A binder at this site had to cover a largely nonpolar helical surface, rich in alanine, valine and leucine, while also accommodating the polar and charged groups around it. The target was an IS66 family transposase zinc-finger binding domain-containing protein from Enterobacteriaceae.

Target sequence: KPLPASLPRETRVIRPEEECCPACGGELSSLGCDVSEQLELIHSAFKVIETQRPKLACCRCDHIVQAPVPSKPIARSYAGAGLLAHIVAGKYADHLPLYRRQGVELSRATLGRWTGAVAELLE

Starting minibinder, 90 residues: SRARHIRIFRDAIKMLLHFEDLEDKRDFARGVFRAMGLSPREAAALAREAYRELAAEARAKIRSPGRAEALVRRYRENLKYFEEVLRELQ

Predicted structure:
């Protein structure tokens, strides 16, 4: 379920802190990268925050390091903090036509789920 | 209206307690501030009242019988934070 390719991307790379293998001291080499996306609202425009979490493997012992997944207040939500702010402020409906013009299709089910999750957190 | 704005600030403050990342907290708070279109002076006054109401709510919840120990502990931690902010706003 990729976010619209037409939206600008802001890429954030979160590298592991380890400079060498913590198990044996060997050199680390790339093992690929996990990528996740968030939909973020800036003023009246959207961007996609693409978070890359590289995996590194020790050349000697195959130990793997990777930065942890950042915490989220709502599990399985791709809404950025600014978009959540608009939901809390009761302003998301004011921007529905703009969302559609930017190629952002938020289903009623998704909006309902996010609104419900926010309401549960605020109890 | 003022009452509606205070409710939004209370909700925003409660939501902030669920963010762990400082950058996300800043982005969320800035987003709420911008969405409401308030001057810094107006926002400060509303925030003060919202913290006051949240502290009162936390005190009431702590006093309610039958709540789980973990939940009461969270309310006490929140109350300590709300009271600290209120002292700083004086």
């Amino acid at each position: 379920k990729p976010l619209p390719a037409s939206l600008p991307r802001e890429t954030r790379v979160i590298r592991p802190e380890e400079e060498c293998c913590p198990a044996c001291g060997g050199e680390l080499s790339s093992l690929g990268c996990d990528v996740s996306e968030q939909l973020e609202l800036i003023h009246s425009a959207f961007k996609v925050i693409e978070t890359q979490r590289p995996k590194l493997a020790c050349c000697r012992c195959d130990h793997i390091v990777q930065a942890p997944v950042p915490s989220k207040p709502i599990a399985r939500s791709y809404a950025g903090a600014g978009l959540l702010a608009h939901i809390v402020a009761g302003k998301y409906a004011d921007h529905l036509p703009l969302y559609r013009r930017q190629g952002v299709e938020l289903s009623r089910a998704t909006l309902g789920r996010w609104t419900g999750a926010v309401a549960e957190l605020l109890e | 209206s003022r009452a509606r704005h205070i409710r939004i600030f209370r909700d925003a403050i409660k939501m902030l307690l669920h963010f762990e990342d400082l950058e996300d907290k800043r982005d969320f708070a800035r987003g709420v501030f911008r969405a409401m279109g308030l001057s810094p002076r107006e926002a400060a006054a509303l925030a003060r009242e919202a913290y006051r109401e949240l502290a009162a709510e936390a005190r009431a919840k702590i006093r309610s019988p039958g709540r789980a120990e973990a939940l009461v502990r969270r309310y006490r931690e929140n109350l300590k934070y709300f009271e600290e902010v209120l002292r700083e706003l004086q």

All structures and binding effects described here were predicted by computation, and none was measured.

In the starting model, the binder's first helix lay against target Ala89, Val118, Leu121 and Leu122. The following loop met target Ser71, Pro73 and Ala81, and the second helix covered target Ala81, Leu84, Ala85 and Val88 and reached His43. Each design made one replacement in the template, meaning the best binder up to that point.

Met15→Tyr, in the first helix, reduced predicted binding. Methionine had nestled against target Val118, Leu121 and Leu122, whereas the tyrosine design could not be placed reliably on the target. A flexible, nonpolar chain probably fitted this cluster better than a rigid ring bearing a hydroxyl, and Met15 stayed.

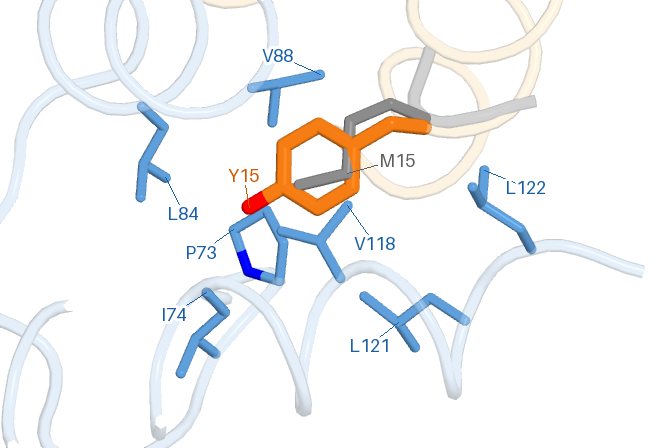
Met15→Tyr near target Val118, Leu121 and Leu122, with the old side chain gray, the new one orange and target residues blue. Dashes in these pictures mark polar contacts in a single prediction; the text follows the consensus of the predictions, so the two can differ.

Ile8→Arg, also in the first helix, ranked higher and became the template. Isoleucine had simply rested on target Ala89; arginine kept that contact and added a hydrogen bond to the same residue's backbone. Elsewhere, binder Ala35 came against target Lys91, while binder Lys14 lost its packing against target Leu122. The new hydrogen bond may have helped, although these other shifts left the cause uncertain.

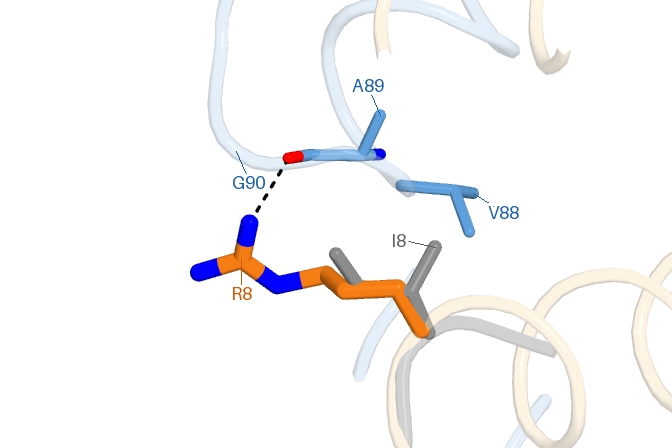
Ile8→Arg beside target Val88, Ala89 and Gly90.

Asp11→Asn, a turn further along, was predicted to impair binding severely. Aspartate had lain against target Leu122, and with asparagine no dependable bound arrangement emerged. The two side chains are nearly equal in size, which suggested that the carboxylate mattered, but a contact with leucine did not explain why. The template kept Asp11.

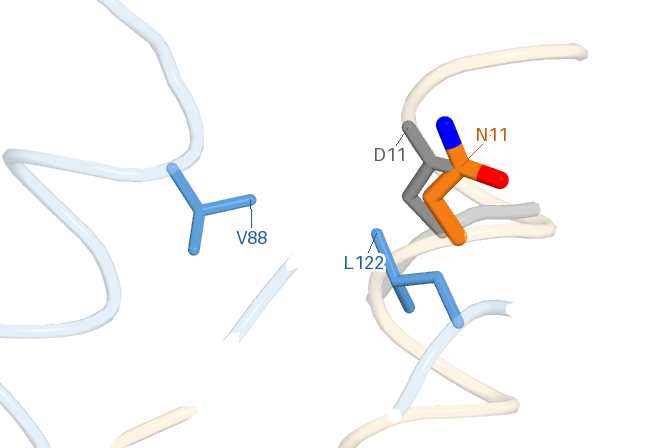
Asp11→Asn with target Val88 and Leu122.

His18→Phe, at the end of the first helix, ranked far lower and was dropped. Histidine had both touched target Leu121 and hydrogen-bonded to its backbone; the phenylalanine design gave no trustworthy model of the complex. Phenylalanine offers a flat ring without polar nitrogens, so loss of the hydrogen bond was a plausible cause.

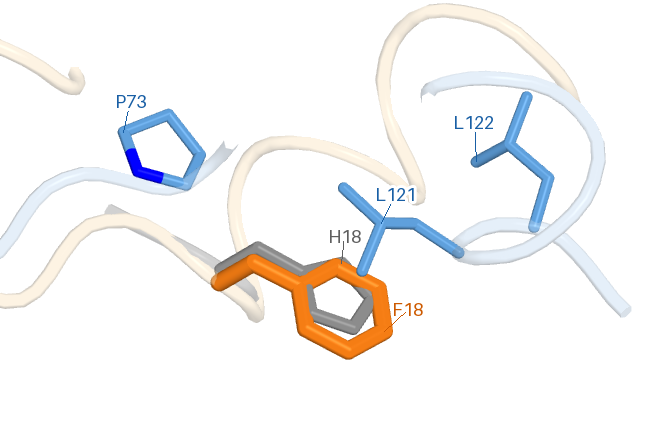
His18→Phe near target Pro73, Leu121 and Leu122.

Phe19→Tyr, in the binder's loop, left predicted binding essentially unchanged. Phenylalanine had contacted target Pro73, Ala81 and Leu84. Tyrosine held the first two, but neither it nor binder Phe28 retained packing against target Leu84. The added hydroxyl brought no new hydrogen bond to the target, and Phe19 remained.

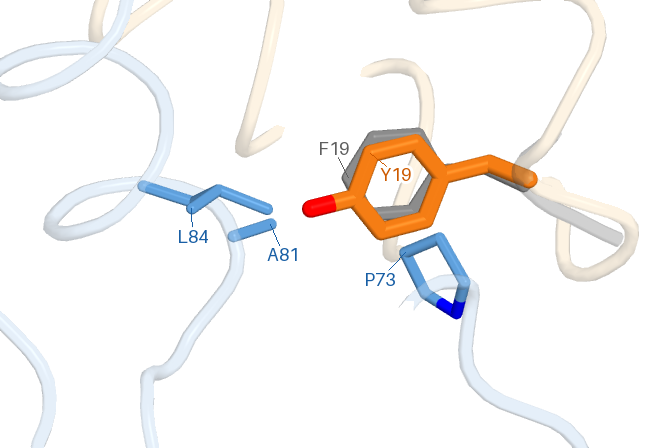
Phe19→Tyr with target Pro73, Ala81 and Leu84.

Arg34→Glu, in the second helix, was predicted to boost binding greatly. Arginine had only grazed target His43, whereas glutamate hydrogen-bonded to both its backbone and its side chain. Binder Asp24 also gained contact with target Ala81, while binder Phe19 lost target Leu84. Arginine's side chain donates hydrogen bonds and glutamate's accepts them, so this target loop seemed to favor a well-placed acceptor. Glu34 joined Arg8 in the template.

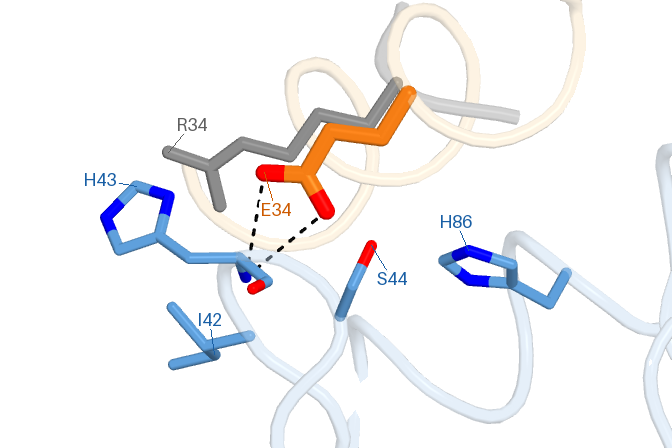
Arg34→Glu among target Ile42, His43, Ser44 and His86.

Arg8→Ile, restoring the starting residue, ranked about level with the template. The hydrogen bond to the backbone of target Ala89 disappeared, but the packing there survived. Meanwhile, binder Phe19 regained target Leu84, and binder Glu20 formed a hydrogen bond to target Ser71. Either these contacts compensated or arginine's bond mattered little once Glu34 was present. Arg8 was retained.

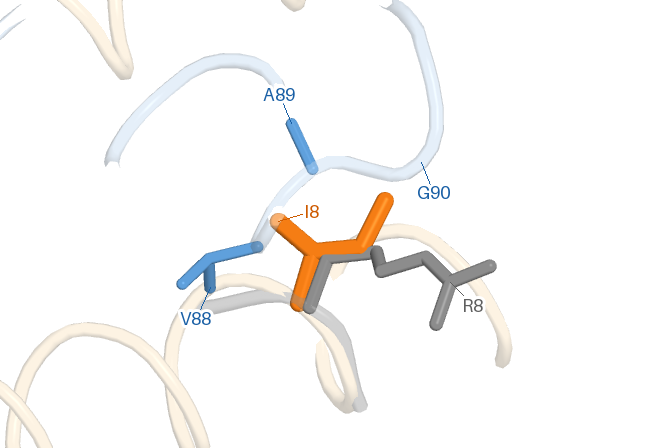
Arg8→Ile beside target Val88, Ala89 and Gly90.

Phe19→Tyr, now on the template carrying Glu34, sharply reduced predicted binding and was set aside. Both rings touched target Pro73 and Ala81, so the local contacts did not account for the drop. However, binder Asp24 lost target Ala81, binder Phe28 lost target Leu84, and binder Arg8 came near the like charge of target Lys91. The cost may have come from a wider shift in how the binder sat.

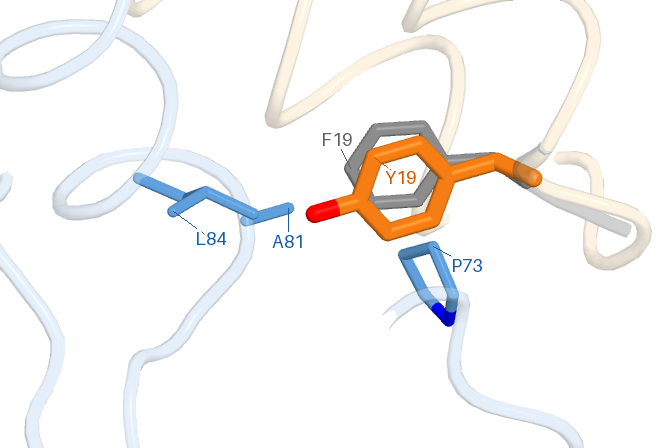
Phe19→Tyr near target Pro73, Ala81 and Leu84.

Glu34→Val ranked far below the template. Glutamate had hydrogen-bonded to target His43, and with valine the binder's position became uncertain. A short, nonpolar side chain cannot make such bonds, and valine's branching near the backbone also suits helices less well. Either effect could have contributed, and Glu34 stayed.

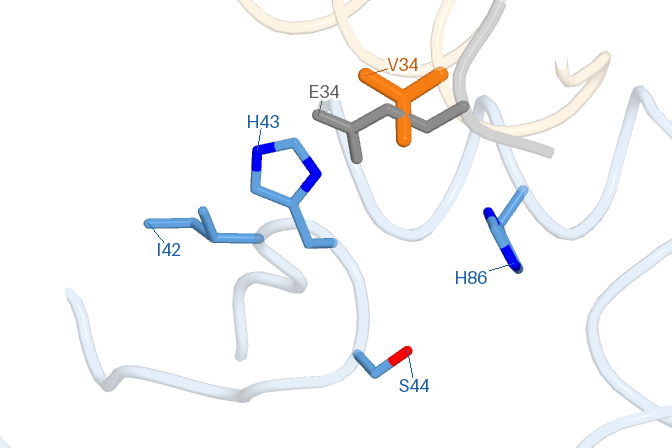
Glu34→Val among target Ile42, His43, Ser44 and His86.

Glu20→His, in the loop, was predicted to diminish binding greatly. Glutamate had rested against target Ser71, which histidine only brushed. Binder His18 also lost target Pro73, binder Asp24 lost target Ala81, and binder Arg8 approached the positive charge of target Lys91. The ring may have fitted this edge less well than flexible glutamate, unsettling its neighbors. The template kept Glu20.

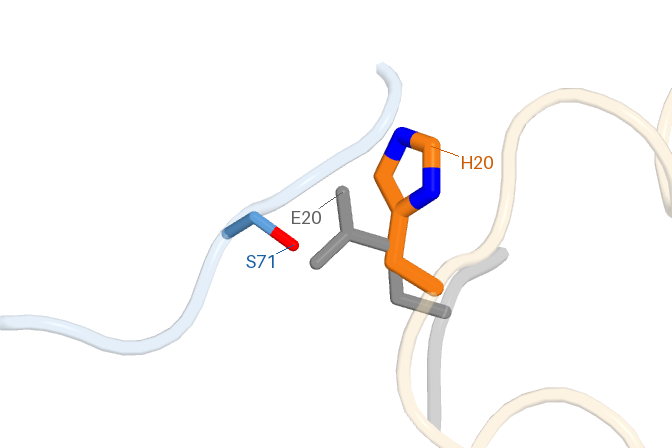
Glu20→His beside target Ser71.

Asp27→Thr, in the second helix, improved predicted binding. Aspartate had sat close to target Glu40, putting two negative charges together, while threonine instead settled against target Ala81. Binder Phe19 recovered target Leu84, although binder His18 lost target Pro73. The gain probably reflected relief of the repulsion along with a compact side chain's fit against alanine. Thr27 was carried forward with Arg8 and Glu34.

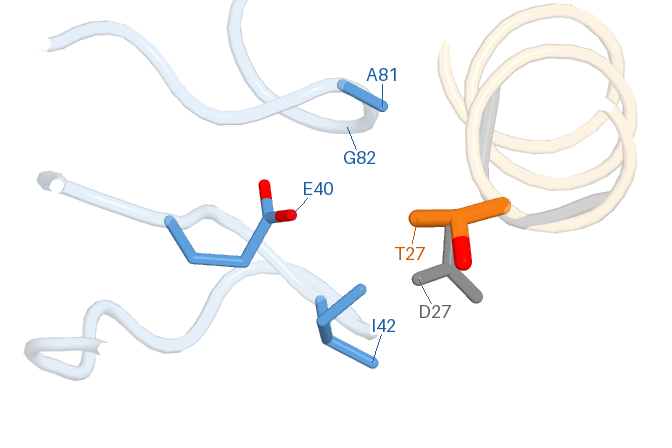
Asp27→Thr near target Glu40, Ile42, Ala81 and Gly82.

Glu34→Asp ranked much lower and was not kept. In this template, glutamate had lain against target His43 and hydrogen-bonded to its backbone; aspartate bonded only to its side chain. Binder Met15 lost target Leu122 and binder Phe19 lost target Leu84, while binder Lys14 gained packing against target Leu122. With the charge preserved and the chain one carbon shorter, reach to the target backbone was the likely difference.

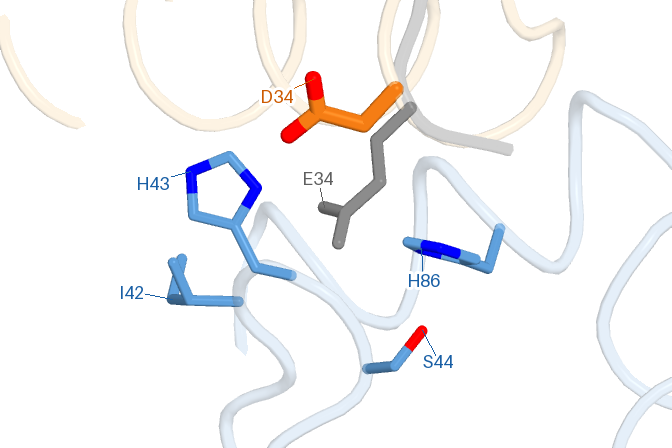
Glu34→Asp among target Ile42, His43, Ser44 and His86.

Phe19→Tyr, this time with Thr27 in place, made no appreciable difference to predicted binding. As on the first occasion, the ring kept target Pro73 and Ala81, while both it and binder Phe28 lost target Leu84. Tolerance of tyrosine thus appeared to depend on the rest of the binder, and Phe19 stayed.

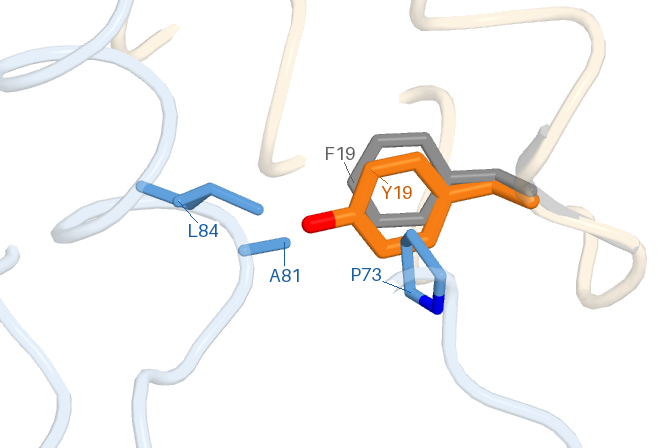
Phe19→Tyr alongside target Pro73, Ala81 and Leu84.

Arg8→Gly left the ranking about the same. Arginine by now only rested on target Ala89, without the hydrogen bond, and glycine made no consistent contact with the target. Binder Lys14 gained packing against target Leu122 as binder Phe19 lost target Leu84. That the whole side chain could go suggested it contributed little in this template, which nevertheless kept Arg8.

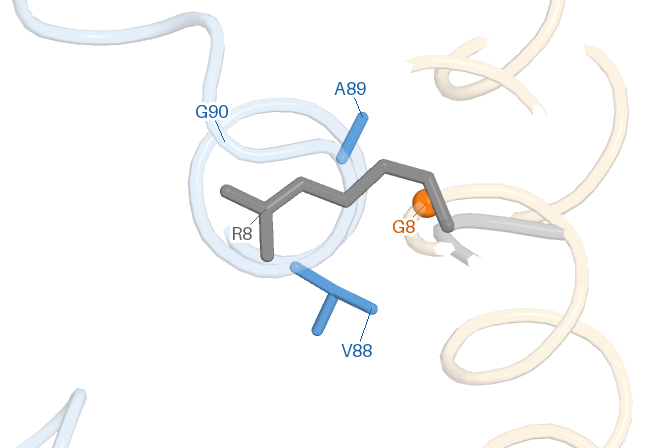
Arg8→Gly beside target Val88, Ala89 and Gly90.

With Lys14→Arg, in the first helix, predicted binding was effectively unchanged. Lysine had scarcely reached target Leu122, whereas arginine lay against it and hydrogen-bonded to its backbone. The added contacts brought no evident benefit, perhaps because the bond merely replaced one to water. Lys14 remained.

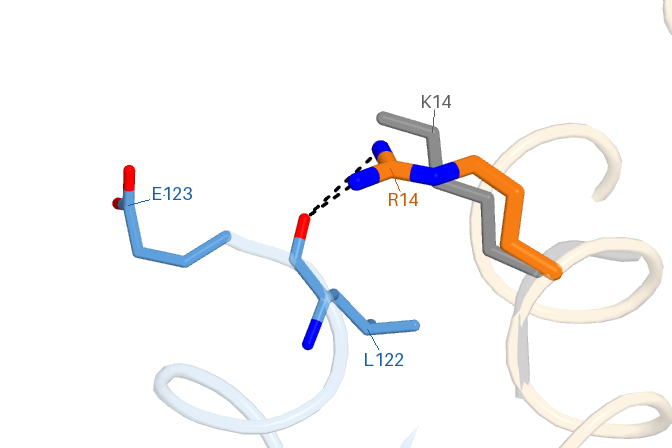
Lys14→Arg with target Leu122 and Glu123.

Thr27→His was predicted to impair binding. Threonine had fitted against target Ala81, but histidine made only glancing contacts with target Arg12, Glu40, Ala81 and Gly82. The larger ring apparently could not settle in the same place, suggesting that shape mattered here as well as charge. Thr27 was kept.

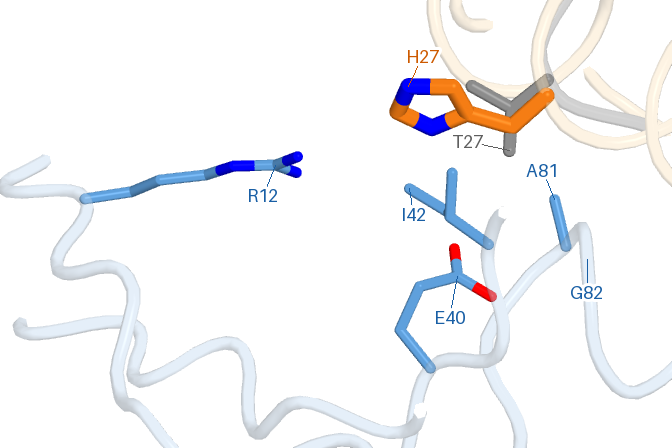
Thr27→His near target Arg12, Glu40, Ala81 and Gly82.

The best design overall combined Ile8→Arg, Asp27→Thr and Arg34→Glu. It ranked far higher than the start, and its interface was predicted with confidence.

Final sequence: SRARHIRRFRDAIKMLLHFEDLEDKRTFARGVFEAMGLSPREAAALAREAYRELAAEARAKIRSPGRAEALVRRYRENLKYFEEVLRELQ

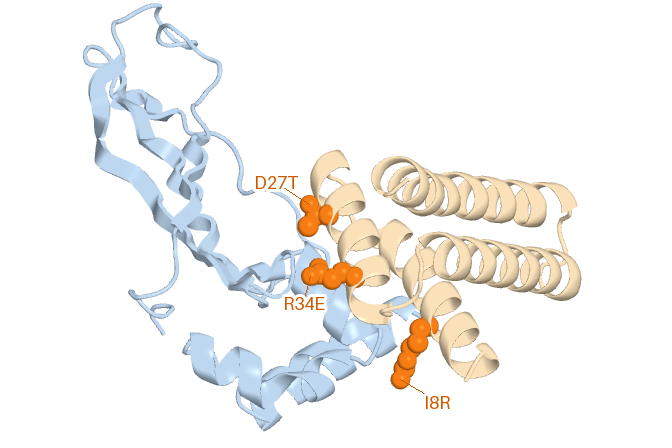
The whole final complex, with the target pale blue, the binder pale orange and the side chains that differ from the start as orange spheres.

Taken together, the predictions favored a nonpolar center bordered by well-placed polar groups. At the center, flexible binder Met15 covered target Pro73, Val118, Leu121 and Leu122, and binder Phe19 covered target Pro73, Ala81 and Leu84. Binder Phe28 and Val32 completed the surface around target Ala85, though neither was varied. Around it, the models preferred a histidine at binder position 18 and a glutamate at 34, able to hydrogen-bond to the backbones of target Leu121 and His43 respectively. They also favored small, neutral threonine at 27 and the retention of binder Asp11 and Glu20. Binder position 8 became permissive in later templates, and 14 accepted either lysine or arginine.

The predictions argued against tyrosine at binder position 15, asparagine at 11, phenylalanine at 18 and histidine at 20, while tyrosine at 19 was neutral at best. They also disfavored a bulky ring at 27, a negative charge there beside target Glu40, and side chains at 34 that lacked either glutamate's reach or its ability to accept hydrogen bonds.